# Side-chain requirements of a nanobody against L-threonylcarbamoyladenylate synthase

The target, a bacterial L-threonylcarbamoyladenylate synthase: MSAGQVWECADGANRETAVGGAVAAMRRGGLVILPTENSYVVATDAFSLRGTALLRRAKMVPESTPLGLLVASPVVVSGVAARVPRVAKKLMEAFWPGLLTVLLRPQSTLAWDHPKRAPLAVRMPLHPFTLAVCARLGPIAASTATIAGGDAPRTIEEALEALGDDVSGACDVGALGERSWSAQEDPELSSTIVDARFTEVSIAREGAVAAERVQEVLRRLEQGTGDTVATVEQAPSDPVAQAPPSPASDQE

The starting nanobody: QVQLQESGGGLVQAGGSLRLSCAASGHTSSIKIMGWFRQAPGKEREFVGAIFAKFNYASYADSVKDRFTISRDNAKNTVYLEMNNLKPEDTAVYYCAAQLRLRPGRPDPEPYNYWGQGTQVTVSS

The site combined acidic helical residues of the target (E157, E161, D165) with a nonpolar patch around V6, L160 and V167, beside its N-terminus. The nanobody engaged it largely through CDR2, supported by CDR1 and CDR3. Numbering is sequential along each chain.

All structures and effects on binding were computed, not measured in a laboratory. Each step was compared with the parent sequence, the best design up to that point.

## CDR3 and the CDR2 phenylalanines

Step 1 introduced N113D at a CDR3 position without steady target contact. The variant came out far ahead in the prediction and became the parent sequence. D113 made no steady contact either, but the binder's K32 left the target's E161 for a salt bridge with D165. Binder L102 gained packing against target G164 and D165, while Y57 lost its contact with L160. The effect was presumably indirect, perhaps through loop positioning.

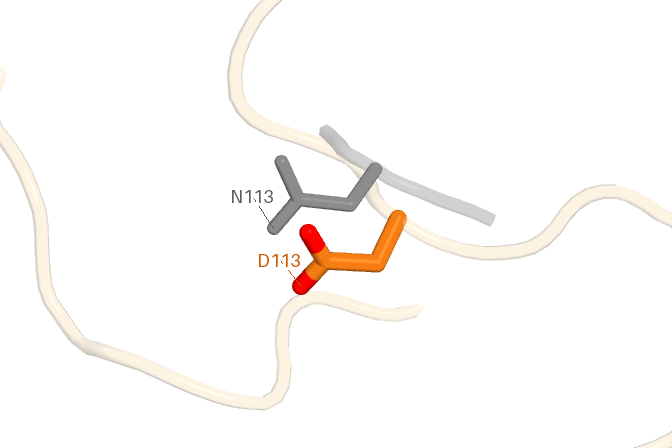
N113D, with no target residue close enough to draw; close-ups show old side chains in gray, new ones in orange and target residues in blue. Here and below, any dashes link polar atoms that lie close in one sampled model; the text counts only contacts that most of the models share.

Step 2 combined F52N and S59N in CDR2. F52 had rested on target E157, L160 and E161, and S59 on E157. The calculation strongly disfavored the pair, and no reliable pose emerged. Losing the aromatic surface was a plausible cause, although the mutations were not separated.

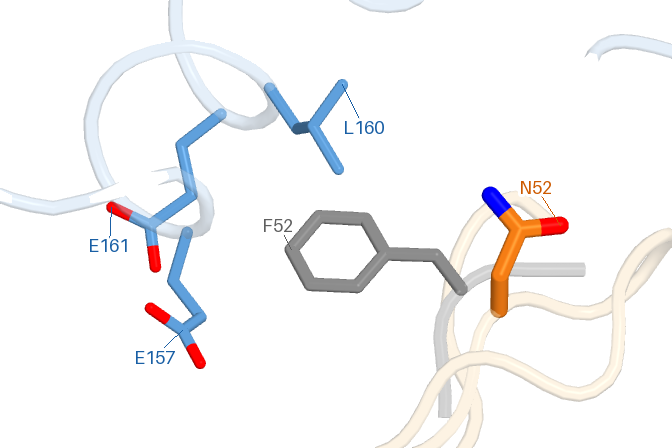
F52N superposed on the parent's pose, with target E157, L160 and E161.

Step 3 made L102G and P104L in CDR3, where L102 had covered target E161, G164 and D165 and P104 had grazed E161. The variant fell behind in the prediction. G102 lacked steady contact, L104 reached target M60, and the binder's K32 lost its salt bridge while R106 lost contacts with target E157 and E161. The new hydrophobic contact apparently could not offset these losses.

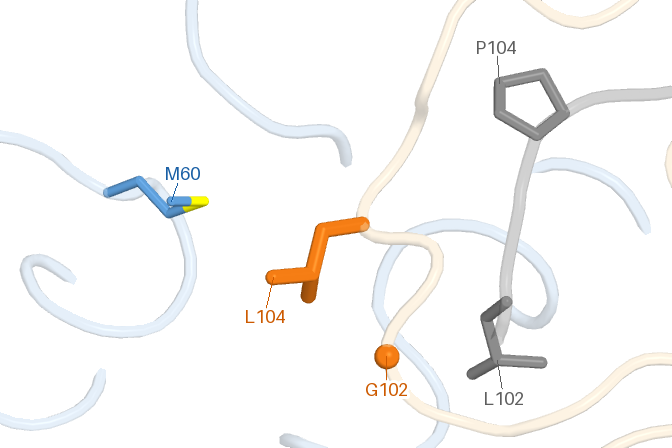
L102G and P104L in the variant's pose, with target M60.

In step 4, F55W enlarged a CDR2 ring lying among target G4, Q5, V6, L160, G164 and V167. This was predicted to impair binding severely, and the variant could not be placed with confidence. The niche between strand and helix may have been too tight for an indole.

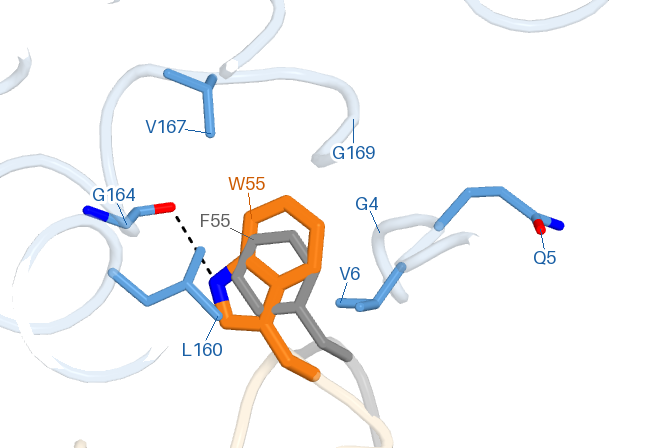
F55W with target G4, Q5, V6, L160, G164, V167 and G169.

## CDR1 and the CDR2 contact surface

Step 5 paired I33L in CDR1 with A53L in CDR2; neither original residue had steadily touched the target. The pair was predicted to be beneficial and was carried forward. Neither leucine made steady contact, but binder K32 now also packed against target D165 and Y57 regained L160, while K54 lost A3. One or both leucines may have adjusted their interface neighbors.

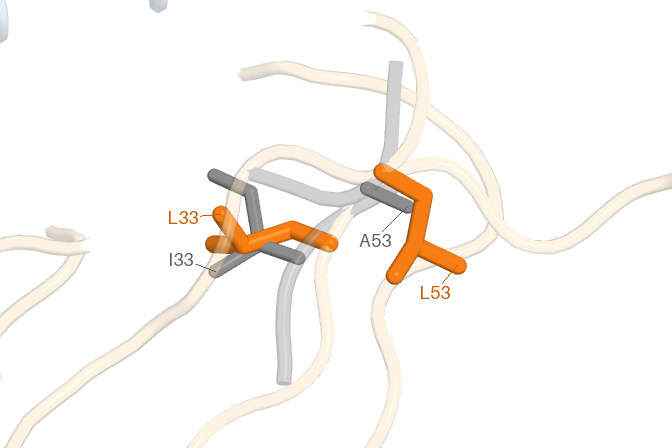
I33L and A53L, with no target residue within drawing range.

Step 6, M34V, altered another CDR1 residue lacking steady contact. It was predicted to be neutral and was not retained. Valine likewise stayed clear of the target, consistent with little role in recognition.

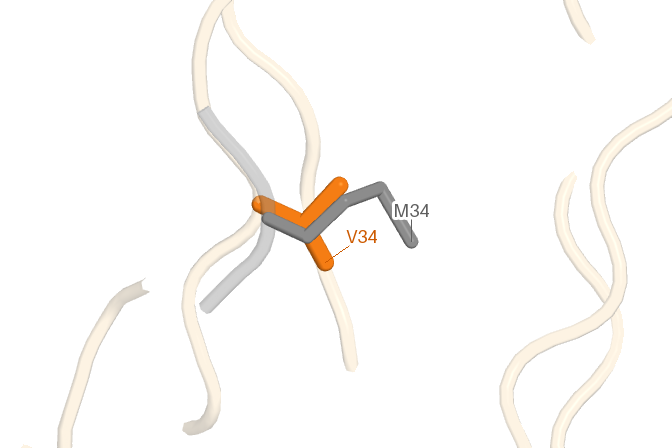
M34V, with no target residue nearby.

Step 7 tested Y57V. This CDR2 tyrosine had packed against target V6, I156, E157 and L160 and hydrogen-bonded to E157 and D172. The mutation came out far behind in the prediction. Valine touched only V6, probably because it lacked both the ring's reach and a hydroxyl for the carboxylates.

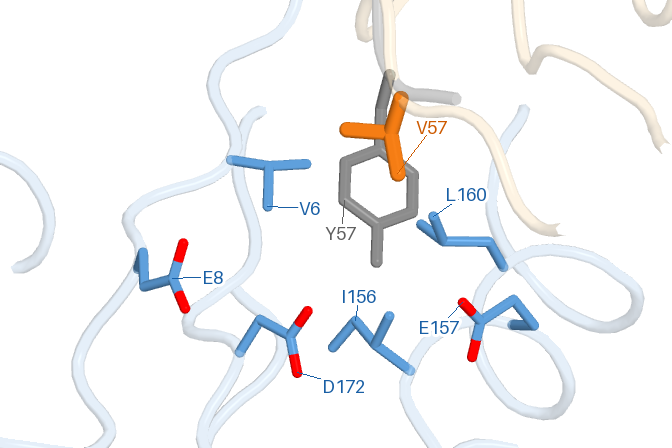
Y57V with target V6, E8, I156, E157, L160 and D172.

In step 8, F52G and F55L replaced the rings covering the target's E157, L160 and E161 and its niche around V6 and V167, respectively. The combination was predicted to be highly deleterious and gave no dependable pose. Too much nonpolar packing was probably removed, though neither mutation could be blamed individually.

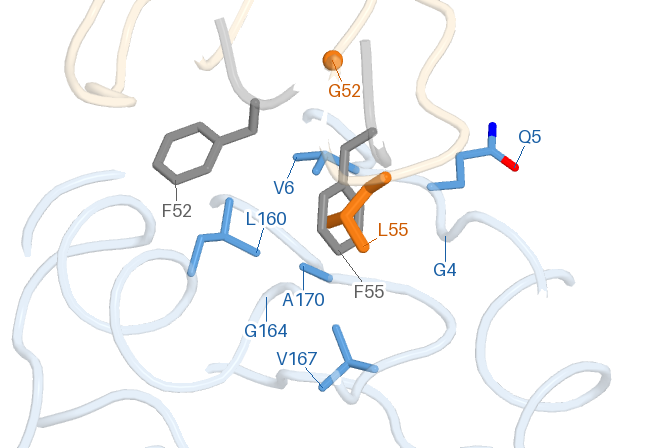
F52G and F55L, with target G4, Q5, V6, L160, G164, V167 and A170.

Step 9 made F52I alone, again replacing the ring over target E157, L160 and E161. It was strongly disfavored by the calculation. Isoleucine retained only L160, suggesting that hydrophobicity was insufficient without a broad face to span the flanking glutamates.

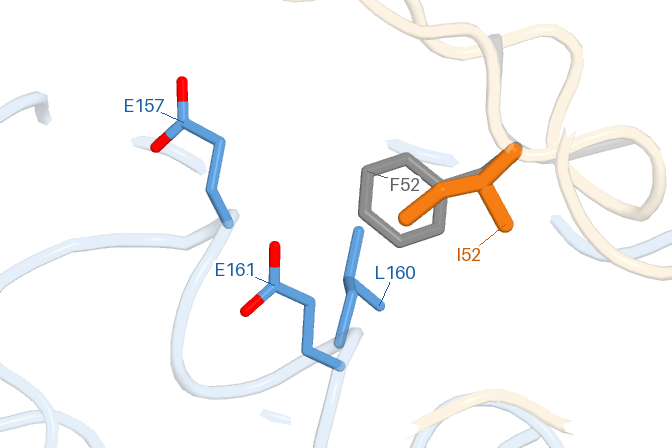
F52I with target E157, L160 and E161.

## CDR3 and the helical glutamates

Step 10 introduced P107K and P111K at CDR3 prolines without steady target contact. The pair was predicted to improve binding and entered the parent sequence. Neither lysine engaged the target steadily, but binder S59 gained a hydrogen bond to target E157. Added positive charge near an acidic site, or a freer backbone, might have contributed; the contacts did not settle this.

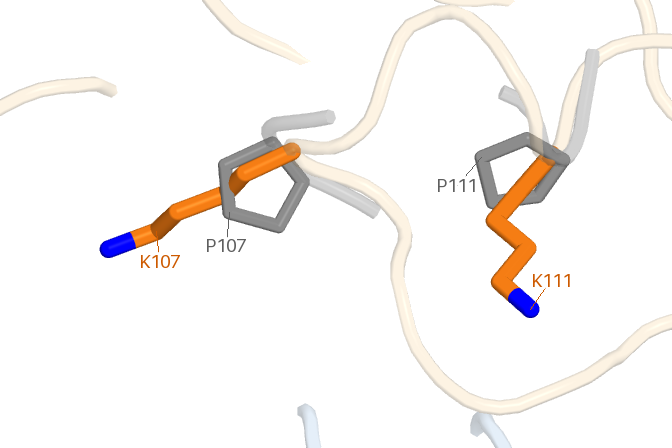
P107K and P111K, with no target residue close enough to show.

Step 11 combined L53S with R106Y. L53 had no steady contact, whereas R106 had lain against target E157 and E161, forming a salt bridge and a backbone hydrogen bond with E161. The prediction put this variant far behind. Y106 kept the packing and hydrogen bond but not the salt bridge; binder R103 lost its backbone bond to E161, and K32 picked up target M1. Lost charge pairing probably mattered, although S53, still out of contact, could also have contributed.

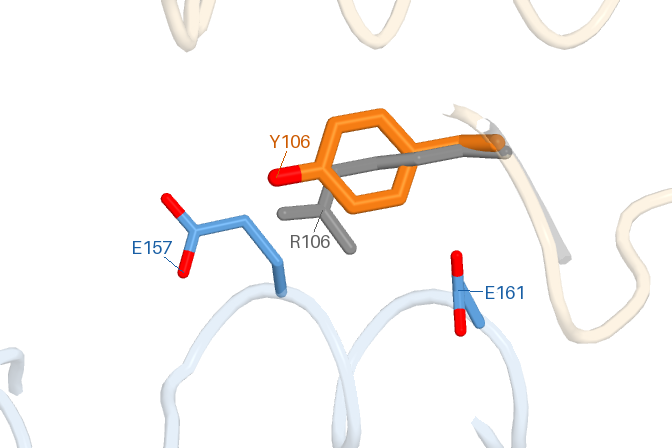
R106Y with target E157 and E161.

Step 12, R106K, exchanged the same partner of target E157 and E161 for another cation. The calculation disfavored it. Lysine preserved the packing and salt bridge but lost the backbone hydrogen bond, and target E157 lost its packing with binder F52 and its hydrogen bond with S59. Arginine's shape therefore seemed to matter in addition to its charge.

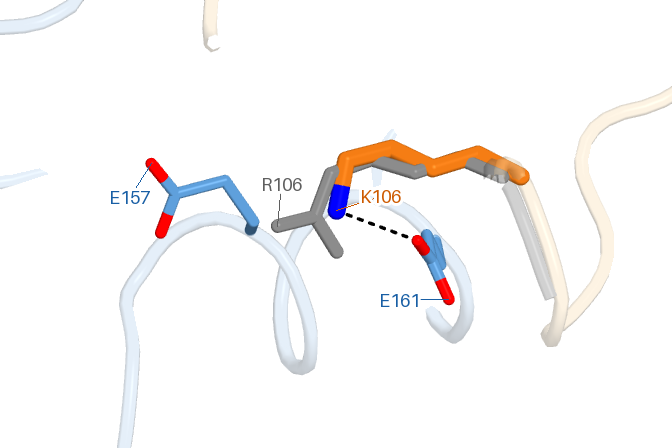
R106K beside target E157 and E161.

Step 13 paired S59K with R103N. S59 had touched and hydrogen-bonded to target E157, and R103 had formed a backbone-to-backbone bond with E161. The pair was predicted to be deleterious. K59 merely packed against E157 and N103 only brushed E161, while binder Y57 lost E157 and G105 lost its backbone bond to E161. Either mutation could have disturbed this hydrogen-bond network.

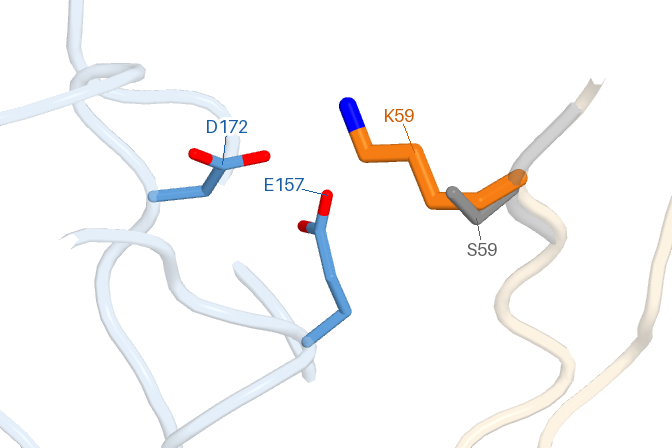
S59K with target E157 and D172.

## CDR2 between helix and strands

In step 14, Y57G removed the side chain that had spanned target V6, I156, E157, L160 and D172. Binding was predicted to be greatly impaired. The pose shifted, leaving G57 in marginal contact with target G4 and Q5. Binder K32 switched from target D165 to E161, F52 exchanged E161 for V6, and N56 formed a backbone bond with G4. As with valine, the result implied that tyrosine served as an anchor.

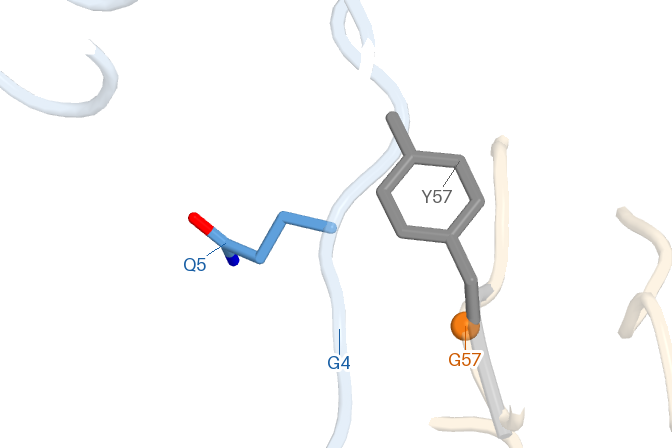
Y57G in the variant's pose, with target G4 and Q5.

Step 15 made S59R, replacing the serine hydrogen-bonded to target E157. It came out far behind in the prediction. Arginine left E157, packed against target E8 and formed a salt bridge with D172. Like lysine, it may have been too long to reproduce serine's close hydrogen bond, and the new ion pair did not compensate.

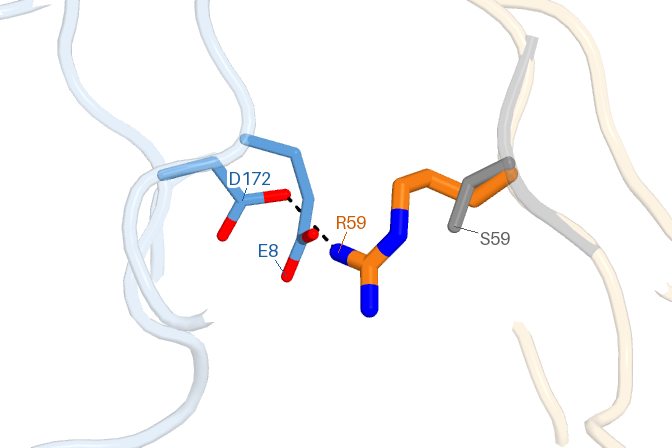
S59R in the variant's pose, with target E8 and D172.

Step 16 combined F52W, at the ring over target E157, L160 and E161, with F55S, at the ring in the V6 and V167 niche. The calculation strongly disfavored the variant, which adopted a different pose. W52 touched E157 and L160, while S55 lay outside the niche, hydrogen-bonded to E157. Loss of the phenyl anchor may have allowed this reorientation, but the individual effects remained unresolved.

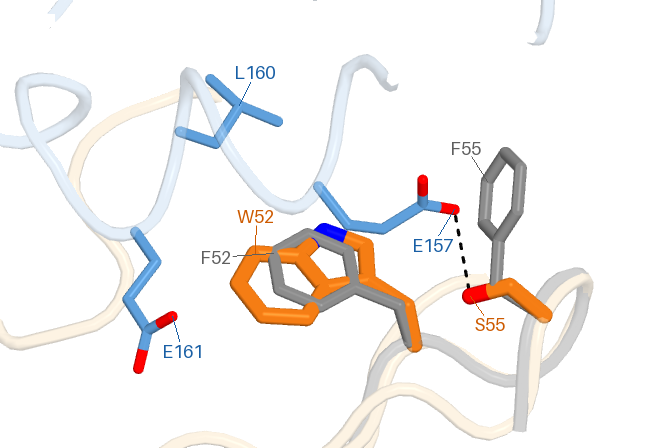
F52W and F55S in the variant's pose, with target E157, L160 and E161.

## What the target wants from a binder

The best design came from step 10 and carried I33L, A53L, P107K, P111K and N113D. It came out far ahead of the starting nanobody in the prediction, with a confidently modelled interface.

Its sequence: QVQLQESGGGLVQAGGSLRLSCAASGHTSSIKLMGWFRQAPGKEREFVGAIFLKFNYASYADSVKDRFTISRDNAKNTVYLEMNNLKPEDTAVYYCAAQLRLRPGRKDPEKYDYWGQGTQVTVSS

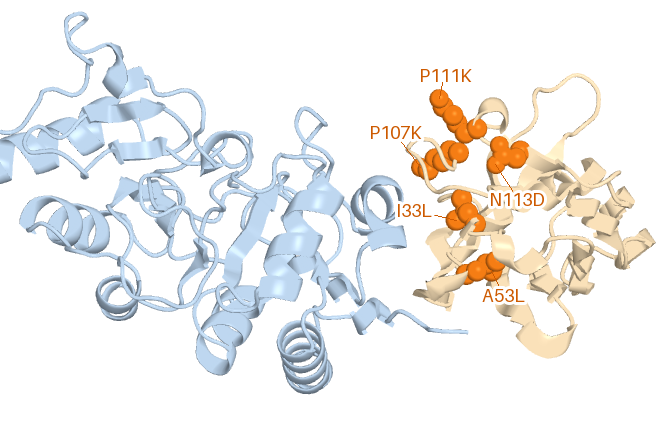
The final complex, with the target in pale blue, the binder in pale orange and side chains differing from the start as orange spheres.

The predictions favored an aromatic CDR2 core: F52 across the target's L160 and neighboring glutamates, F55 in the niche around V6 and V167, and Y57 combining nonpolar packing with hydrogen bonds to E157 and D172. Around this core, they favored a small hydroxyl at binder position 59 for target E157 and arginine at 106 for E161.

The preferred models also paired binder K32 with target D165, packed L102 beside it, and included hydrogen bonds from K54 to the target's backbone and from the CDR3 backbone to E161. K32 and K54 were never mutated, so their requirements remained untested.

Every retained mutation lay outside steady contact, suggesting that supporting loop positions offered the most room for improvement. The predictions argued against shrinking the aromatic residues, enlarging F55, replacing R106 even with lysine, or putting a long cation at position 59 simply because the site was acidic.